# Shaping an antibody against a DUF218 domain

A proline at the start of a helix marked this site on a DUF218 domain-containing protein from candidate phyla bacteria. In the starting antibody Fv, the light chain covered the proline and nearby helices, while the heavy chain reached an acidic patch. Every structure and effect here was predicted, and none was measured.

Target sequence: MIAILCAHVKKDETGRWVSTGWEDSDFDHGMPGGKMRNIAVSHLAKKDPNEAVFVPGGRGHDIVGDTSDRPDLSDIVKSELVELGVPAGKIITEHRSNTTFEQLQVLSDYLQKNKKHDATIVTSDFHRERVRAMIDYFPQLESLRREAIKLLAAENILVESDRNRWEPLIAAFYANPKMTEIISREKKSIPQIQSGEYKI

Starting antibody: VH: EVQLQQSGPELVKPGASVKISCKASGYTFTNYDMNWMKQSPEKSLEWIGEINMGTGKTTDNQKFKAKATLTVDKSSSTAYMQLKSLTSEDSAVYYCARGILYYWGQGTSVTVSS VL: DIVLTQSPASLAVSLGQRATISCRASESLELEKFNLLQWYQQKPGQPPKVLIYAAKFLKSGVPARFSGSGSGTDFSLNIHPVEEDDIAMYFCQQSYKFPLTFGGGTKLEIK

Folding the sequences together gives this model.
Amino acid sequence: MIAILCAHVKKDETGRWVSTGWEDSDFDHGMPGGKMRNIAVSHLAKKDPNEAVFVPGGRGHDIVGDTSDRPDLSDIVKSELVELGVPAGKIITEHRSNTTFEQLQVLSDYLQKNKKHDATIVTSDFHRERVRAMIDYFPQLESLRREAIKLLAAENILVESDRNRWEPLIAAFYANPKMTEIISREKKSIPQIQSGEYKI
Amino acid sequence: EVQLQQSGPELVKPGASVKISCKASGYTFTNYDMNWMKQSPEKSLEWIGEINMGTGKTTDNQKFKAKATLTVDKSSSTAYMQLKSLTSEDSAVYYCARGILYYWGQGTSVTVSS
Amino acid sequence: DIVLTQSPASLAVSLGQRATISCRASESLELEKFNLLQWYQQKPGQPPKVLIYAAKFLKSGVPARFSGSGSGTDFSLNIHPVEEDDIAMYFCQQSYKFPLTFGGGTKLEIK
């Protein structure tokens, strides 16, 4: 099974809700880089056409602007994956999770209920350390500690697919001075998770 | 096709104010911050600040906080920088640049002379 | 503020030879596996043009004779072979933290 950890979303210039990307404005909408995760997952799904794609996400956390018309995060990401060529019948959505922890928890619950023992979890490279910490330290996520559960960076998948296109873009994304604050916030969360003081 | 078109040269007297424009085209202007730089003949480039083109929020270099005010008009896709209380030390070429400074405007020469 | 010190201030190189421009940062520019330093070329009467971002990644369309290297606090721009079109000022710039800062510049001339 392929699972995506969904980032934040924004309303684009046409009024459509879309995943965050790598532009400056995407840093204003919580976690940037959702589009990289979607594209990376589409590459994995094409390599393994029999694998289902698990897409969690409900209303999510705070979003800049008017959110009264926002679909669930999983519906936005599903639409984007279909546009990238992932068959709709391969995509499994979940509509209640609002945080990274809850996305991991619903994935864990889905794997247990369906007697699945392996999954490839895709997220942004900057997000992996916090996700790993949650999996390692939260008792509710113990089932995700299995060796058959992989945690991959979208950036690495993209570079492997087309280095000339993606490596410069990823370098520019991480060179953005707003990224320093995001990574600082991610790093500060690790001790909180390890001590049990982290708010999910 | 990204273009940043700046307003023309300014010749002004000491103590005056000037407002330089930077009109964006060829992209969705609210997706990128606009940066402003000063380049005087005897100094390297200096970053003045940036403005979020969608929200109008600024991040300012403290050195220029009393000198420069950054604003945006979203309806015209135009960023502005106002320089006040001009002195001869403000004589420079001023640039706008998009995002991580990939695309630059052509520059606006400001000359302060008595 | 992060201070960037370029050397030399002026460099004269024969056509076909190698030019090396150094940039030293007052603190590390390393963020994860990237070094948040850019290199710019500026010809007279023109705005700066980015050549290299994140220390070593060429912008699309920049000739391969330009290369960047370094990490942490010490960085270099290399031009080999030097061509007549390379007569310009060169600046380093950091994006590690605000305020963004530039090096003092290096003037490249042909002998």

H: and L: mark heavy- and light-chain residues, unprefixed residues belong to the target, and numbering is sequential along each chain. Each candidate was built from and compared with the parent sequence, the best design so far.

## The acidic patch and its surroundings

The first candidate, H:Y32F, removed the hydroxyl from a tyrosine that hydrogen-bonded to E23 and rested against E23 and D24. Predicted binding dropped sharply. No reliable model of the complex emerged, but phenylalanine cannot donate that hydrogen bond, suggesting that E23 needed a polar partner here.

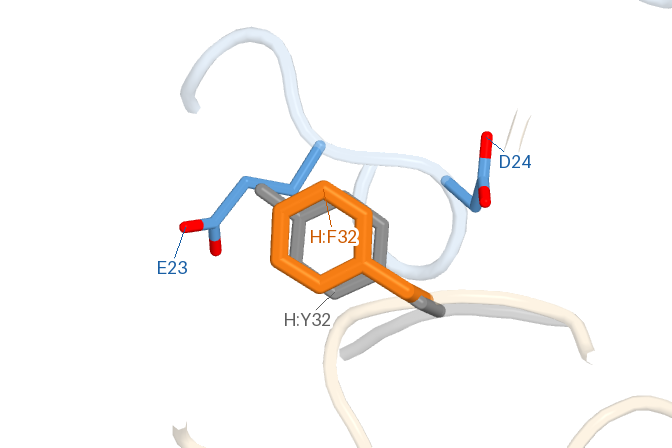
H:Y32F beside E23 and D24, with the old side chain gray, the new one orange and target residues blue. The close-ups each come from a single predicted structure, whose polar contacts are dashed; only those that persist from model to model count as bonds in the text.

H:N31H/H:D33R changed the tyrosine's two neighbors. H:N31 hydrogen-bonded to E23 and S25, while H:D33 formed a salt bridge with K178 despite lying against the like-charged D24. Following these substitutions, the antibody was expected to bind far less tightly, and its position became uncertain. Arginine might suit D24 yet repel K178, although either substitution could have caused the loss.

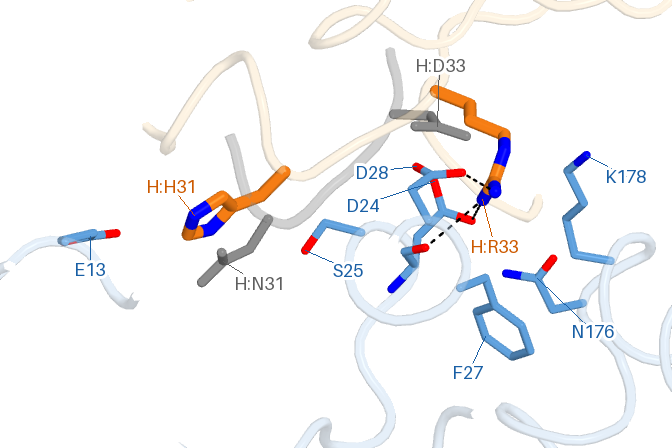
H:N31H/H:D33R with D24, S25, D28 and K178.

H:N31D/L:L31M put a charge on that same hydrogen-bonding position and replaced a leucine nestled against M179, T180 and I183. The computed outcome was a large loss of binding. Without a dependable structure, this candidate alone could not separate the added charge from methionine's different shape.

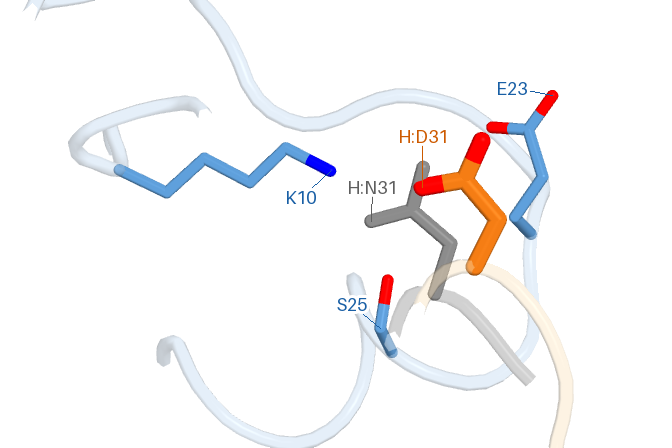
H:N31D with K10, E23 and S25.

H:N31D then appeared alone, turning the amide beside E23 and S25 into a carboxylate. Introducing it greatly decreased predicted affinity, again leaving no trustworthy complex. Aspartate lacks asparagine's side-chain hydrogen-bond donor and was probably repelled by E23 and D24. It was enough to account for the previous loss, leaving the effect of L:L31M unknown.

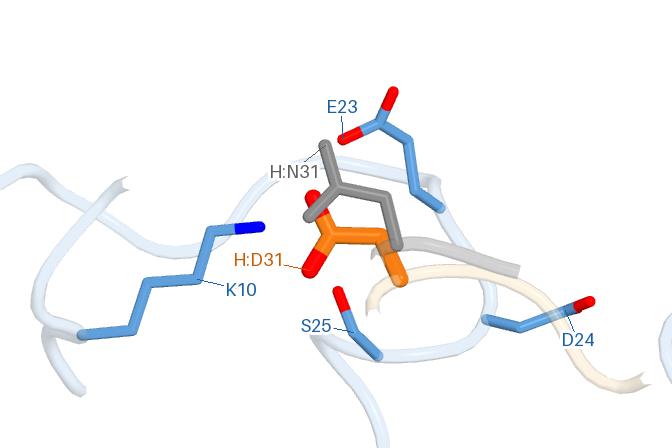
H:N31D overlaid on the parent sequence's pose, with K10, E23, D24 and S25.

H:D33H/L:E32Y/L:F57Y replaced the aspartate paired with K178, a glutamate that paired with K187 and touched I183, and a phenylalanine lying on E167 and A171. Modelled binding fell steeply, and the antibody could not be placed reliably. Giving up the K178 salt bridge was one plausible cost, but none of the three substitutions was tested alone.

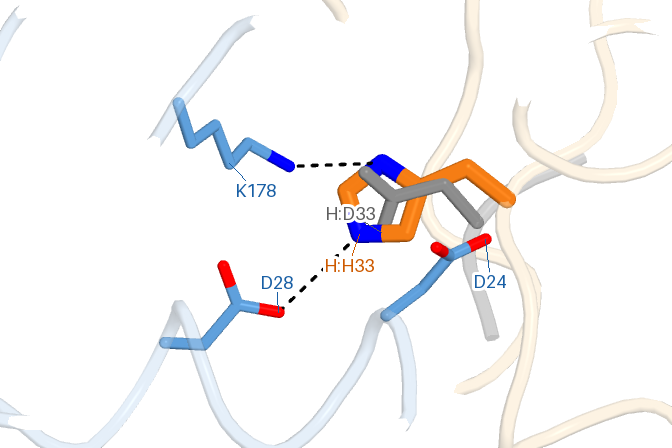
H:D33H with D24, D28 and K178.

## CDR-L3 and the proline

L:Y96L replaced a tyrosine that hydrogen-bonded to T180 through its backbone. This candidate was predicted to bind about as tightly as the parent sequence and was not carried forward. Leucine kept the bond, which probably explained the tolerance, since a backbone contact can survive a change of side chain.

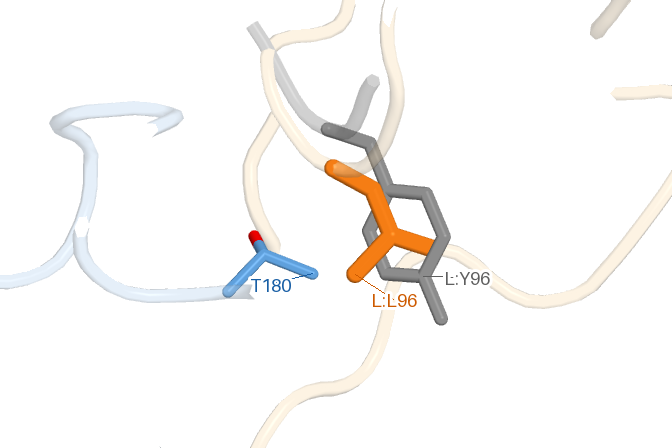
L:Y96L beside T180.

L:L100F enlarged a leucine that sat against P177. The predicted outcome was a large loss of binding. No credible structure was available to show why, but the space beside the proline may have been too tight for a rigid aromatic ring.

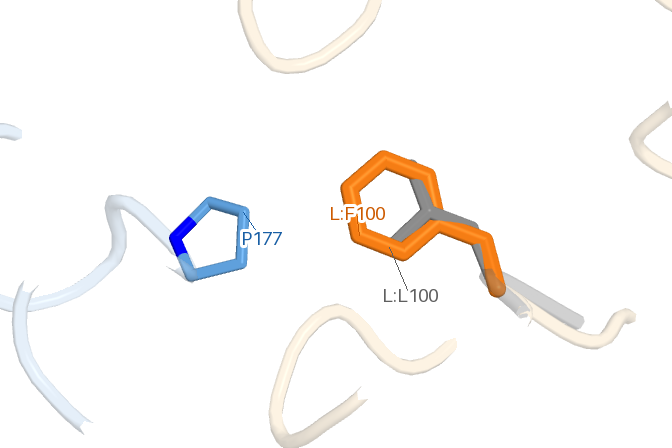
L:L100F beside P177.

L:F98Y added a hydroxyl to another side chain touching P177. Introducing it increased computed affinity, and this candidate became the parent sequence. The tyrosine still leaned on P177 and made no new contact that explained the gain. Its polar tip may simply have suited a partly exposed position.

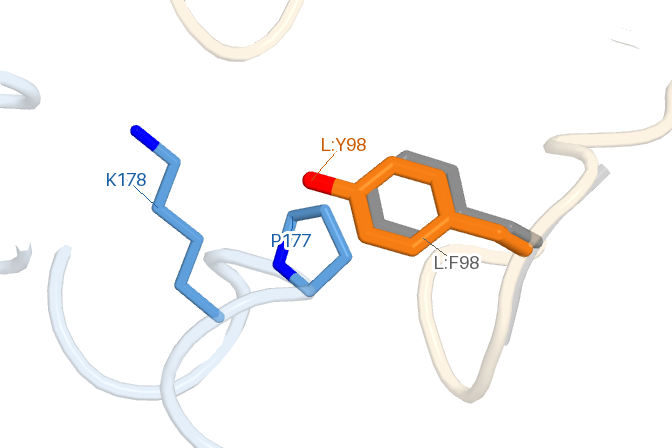
L:F98Y with P177 and K178.

## CDR-L1 and CDR-H1 across the site

L:E32M/L:F34H/L:K97R altered three light-chain positions. In the parent sequence, L:E32 touched I183 and paired with K187 but also lay near the negative E129. L:F34 rested on Y174, and L:K97 had no lasting target contact. Predicted binding rose, and all three substitutions were kept.

Methionine settled against D125, F126 and I183, histidine stayed on Y174, and arginine found no stable partner on the target. Elsewhere, L:L36 gained contact with Y174, and L:Y53 met P168 and hydrogen-bonded to its backbone. Broader packing and relief from E129 may have outweighed the lost salt bridge, though the gain belonged to the trio.

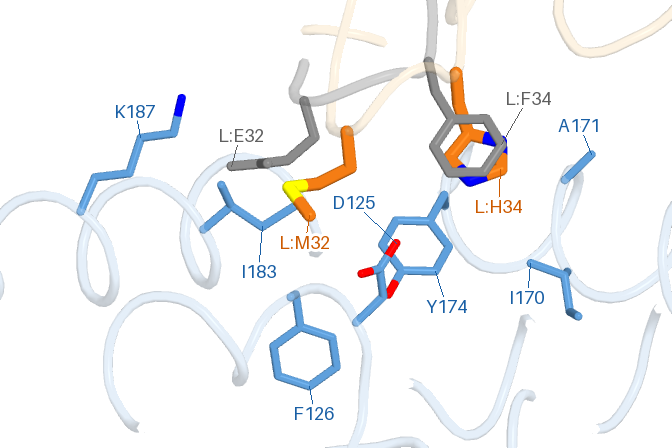
L:E32M/L:F34H with D125, F126, Y174, I183 and K187.

H:Y32R/H:D33R/L:M32V replaced the tyrosine bonded to E23, the aspartate paired with K178, and the methionine spanning D125, F126 and I183. The antibody was expected to bind far less tightly, and no convincing complex emerged. Every candidate that removed H:D33 had now fared badly, hinting that its salt bridge mattered, though always in the company of other changes.

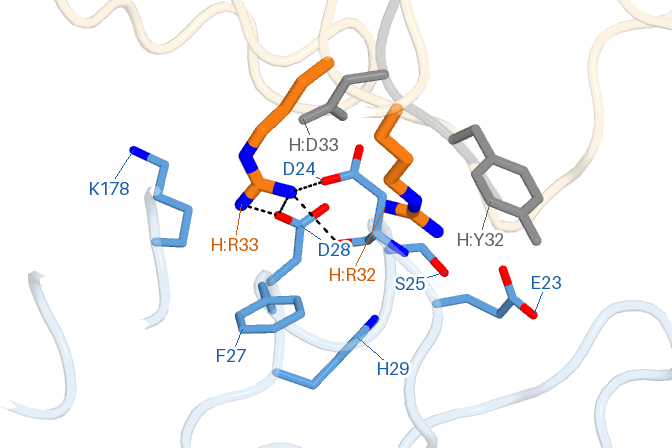
H:Y32R/H:D33R with E23, D24, D28 and K178.

L:M32N exchanged that same methionine, with its three target neighbors, for a shorter, polar side chain. The outcome was a loss of predicted binding. Asparagine reached only I183, while L:L31 lost M179, L:L36 lost Y174, and L:K33 came near the like-charged R128. Methionine's length and nonpolar surface probably helped seat the whole loop.

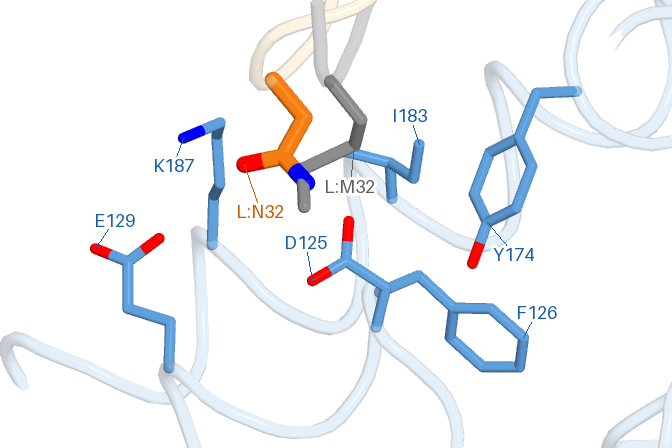
L:M32N with D125, F126, Y174 and I183.

H:Y32F/L:L31V/L:L36Y removed the hydroxyl facing E23, shortened the leucine on M179, T180 and I183, and enlarged the leucine on Y174 and A175. Together they greatly decreased modelled affinity and left the binding geometry unresolved. H:Y32F had been very costly alone, so little could be inferred about either leucine.

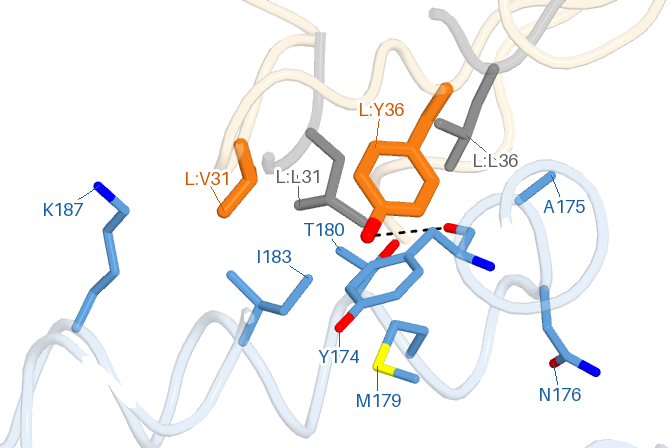
L:L31V/L:L36Y with Y174, A175, M179, T180 and I183.

## Side chains facing E23 and P177

H:Y32R/H:Y102T replaced two tyrosines, one hydrogen-bonded to E23 and the other only grazing A172. Computed binding rose, and both substitutions joined the parent sequence. Arginine lay against E23 and formed a salt bridge with it, threonine made no consistent contact, and L:F57 picked up P168.

The charge pair was the likeliest explanation, although H:Y102T may have contributed. The result also suggested that H:Y32R was not itself the problem in the earlier triple substitution.

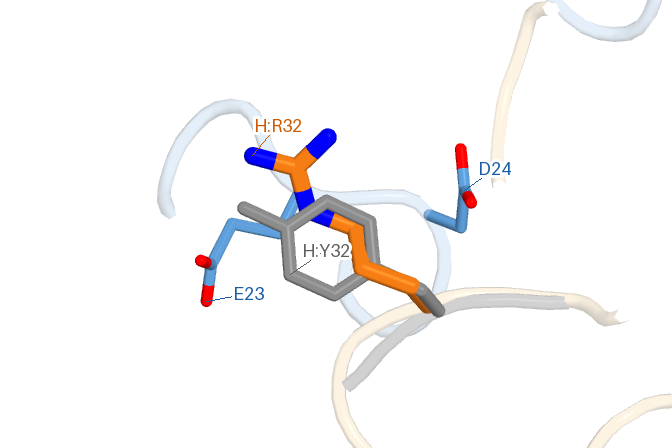
H:Y32R beside E23 and D24.

L:Y98A cut the tyrosine resting on P177 back to a methyl group. This candidate was predicted to bind less tightly and was set aside. Alanine no longer held the proline, and H:D33 shifted, easing off D24 and gaining a backbone hydrogen bond to S25. The missing ring probably accounted for the loss.

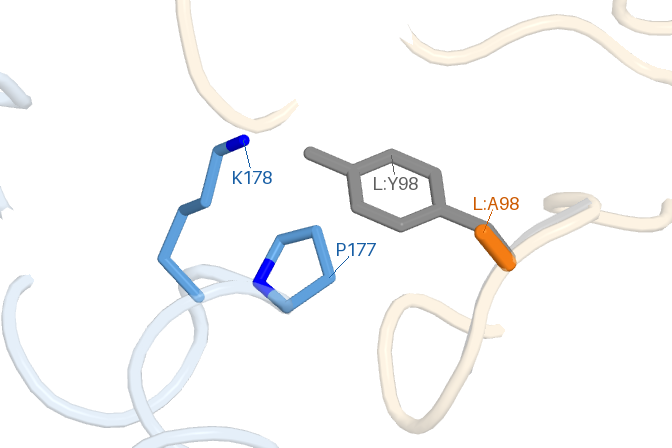
L:Y98A with P177 and K178.

## The whole interface

The best design combined H:Y32R/H:Y102T with L:E32M/L:F34H/L:K97R/L:F98Y. Its predicted binding was far better than that of the starting antibody, and its interface was modelled with confidence.

Final antibody: VH: EVQLQQSGPELVKPGASVKISCKASGYTFTNRDMNWMKQSPEKSLEWIGEINMGTGKTTDNQKFKAKATLTVDKSSSTAYMQLKSLTSEDSAVYYCARGILTYWGQGTSVTVSS VL: DIVLTQSPASLAVSLGQRATISCRASESLELMKHNLLQWYQQKPGQPPKVLIYAAKFLKSGVPARFSGSGSGTDFSLNIHPVEEDDIAMYFCQQSYRYPLTFGGGTKLEIK

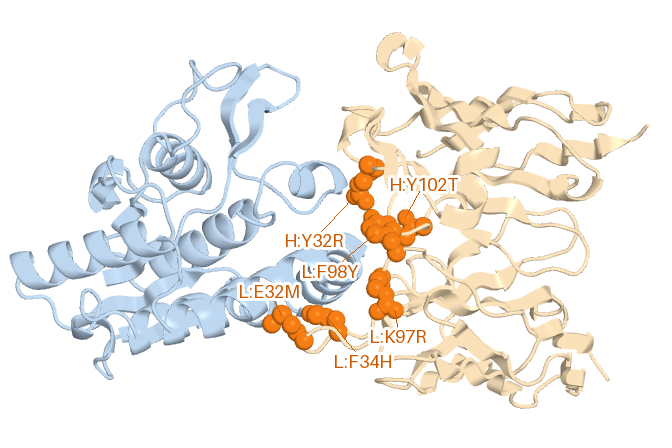
The final complex, with the target pale blue, the antibody pale orange and side chains that differ from the start as orange spheres.

At the acidic patch, the predictions favored hydrogen-bond donors and complementary charges: asparagine at H:31 and a partner for E23 at H:32, best supplied by arginine in the design that also carried H:Y102T. Less directly, they supported keeping H:D33 opposite K178.

Along the helices, they favored well-sized packing groups: an aromatic ring at L:98, preferably tyrosine, and leucine at L:100, both against P177, plus a long nonpolar side chain at L:32 reaching F126 and I183. They argued against aspartate at H:31, phenylalanine at H:32 or L:100, a short polar residue at L:32, and removing the ring at L:98.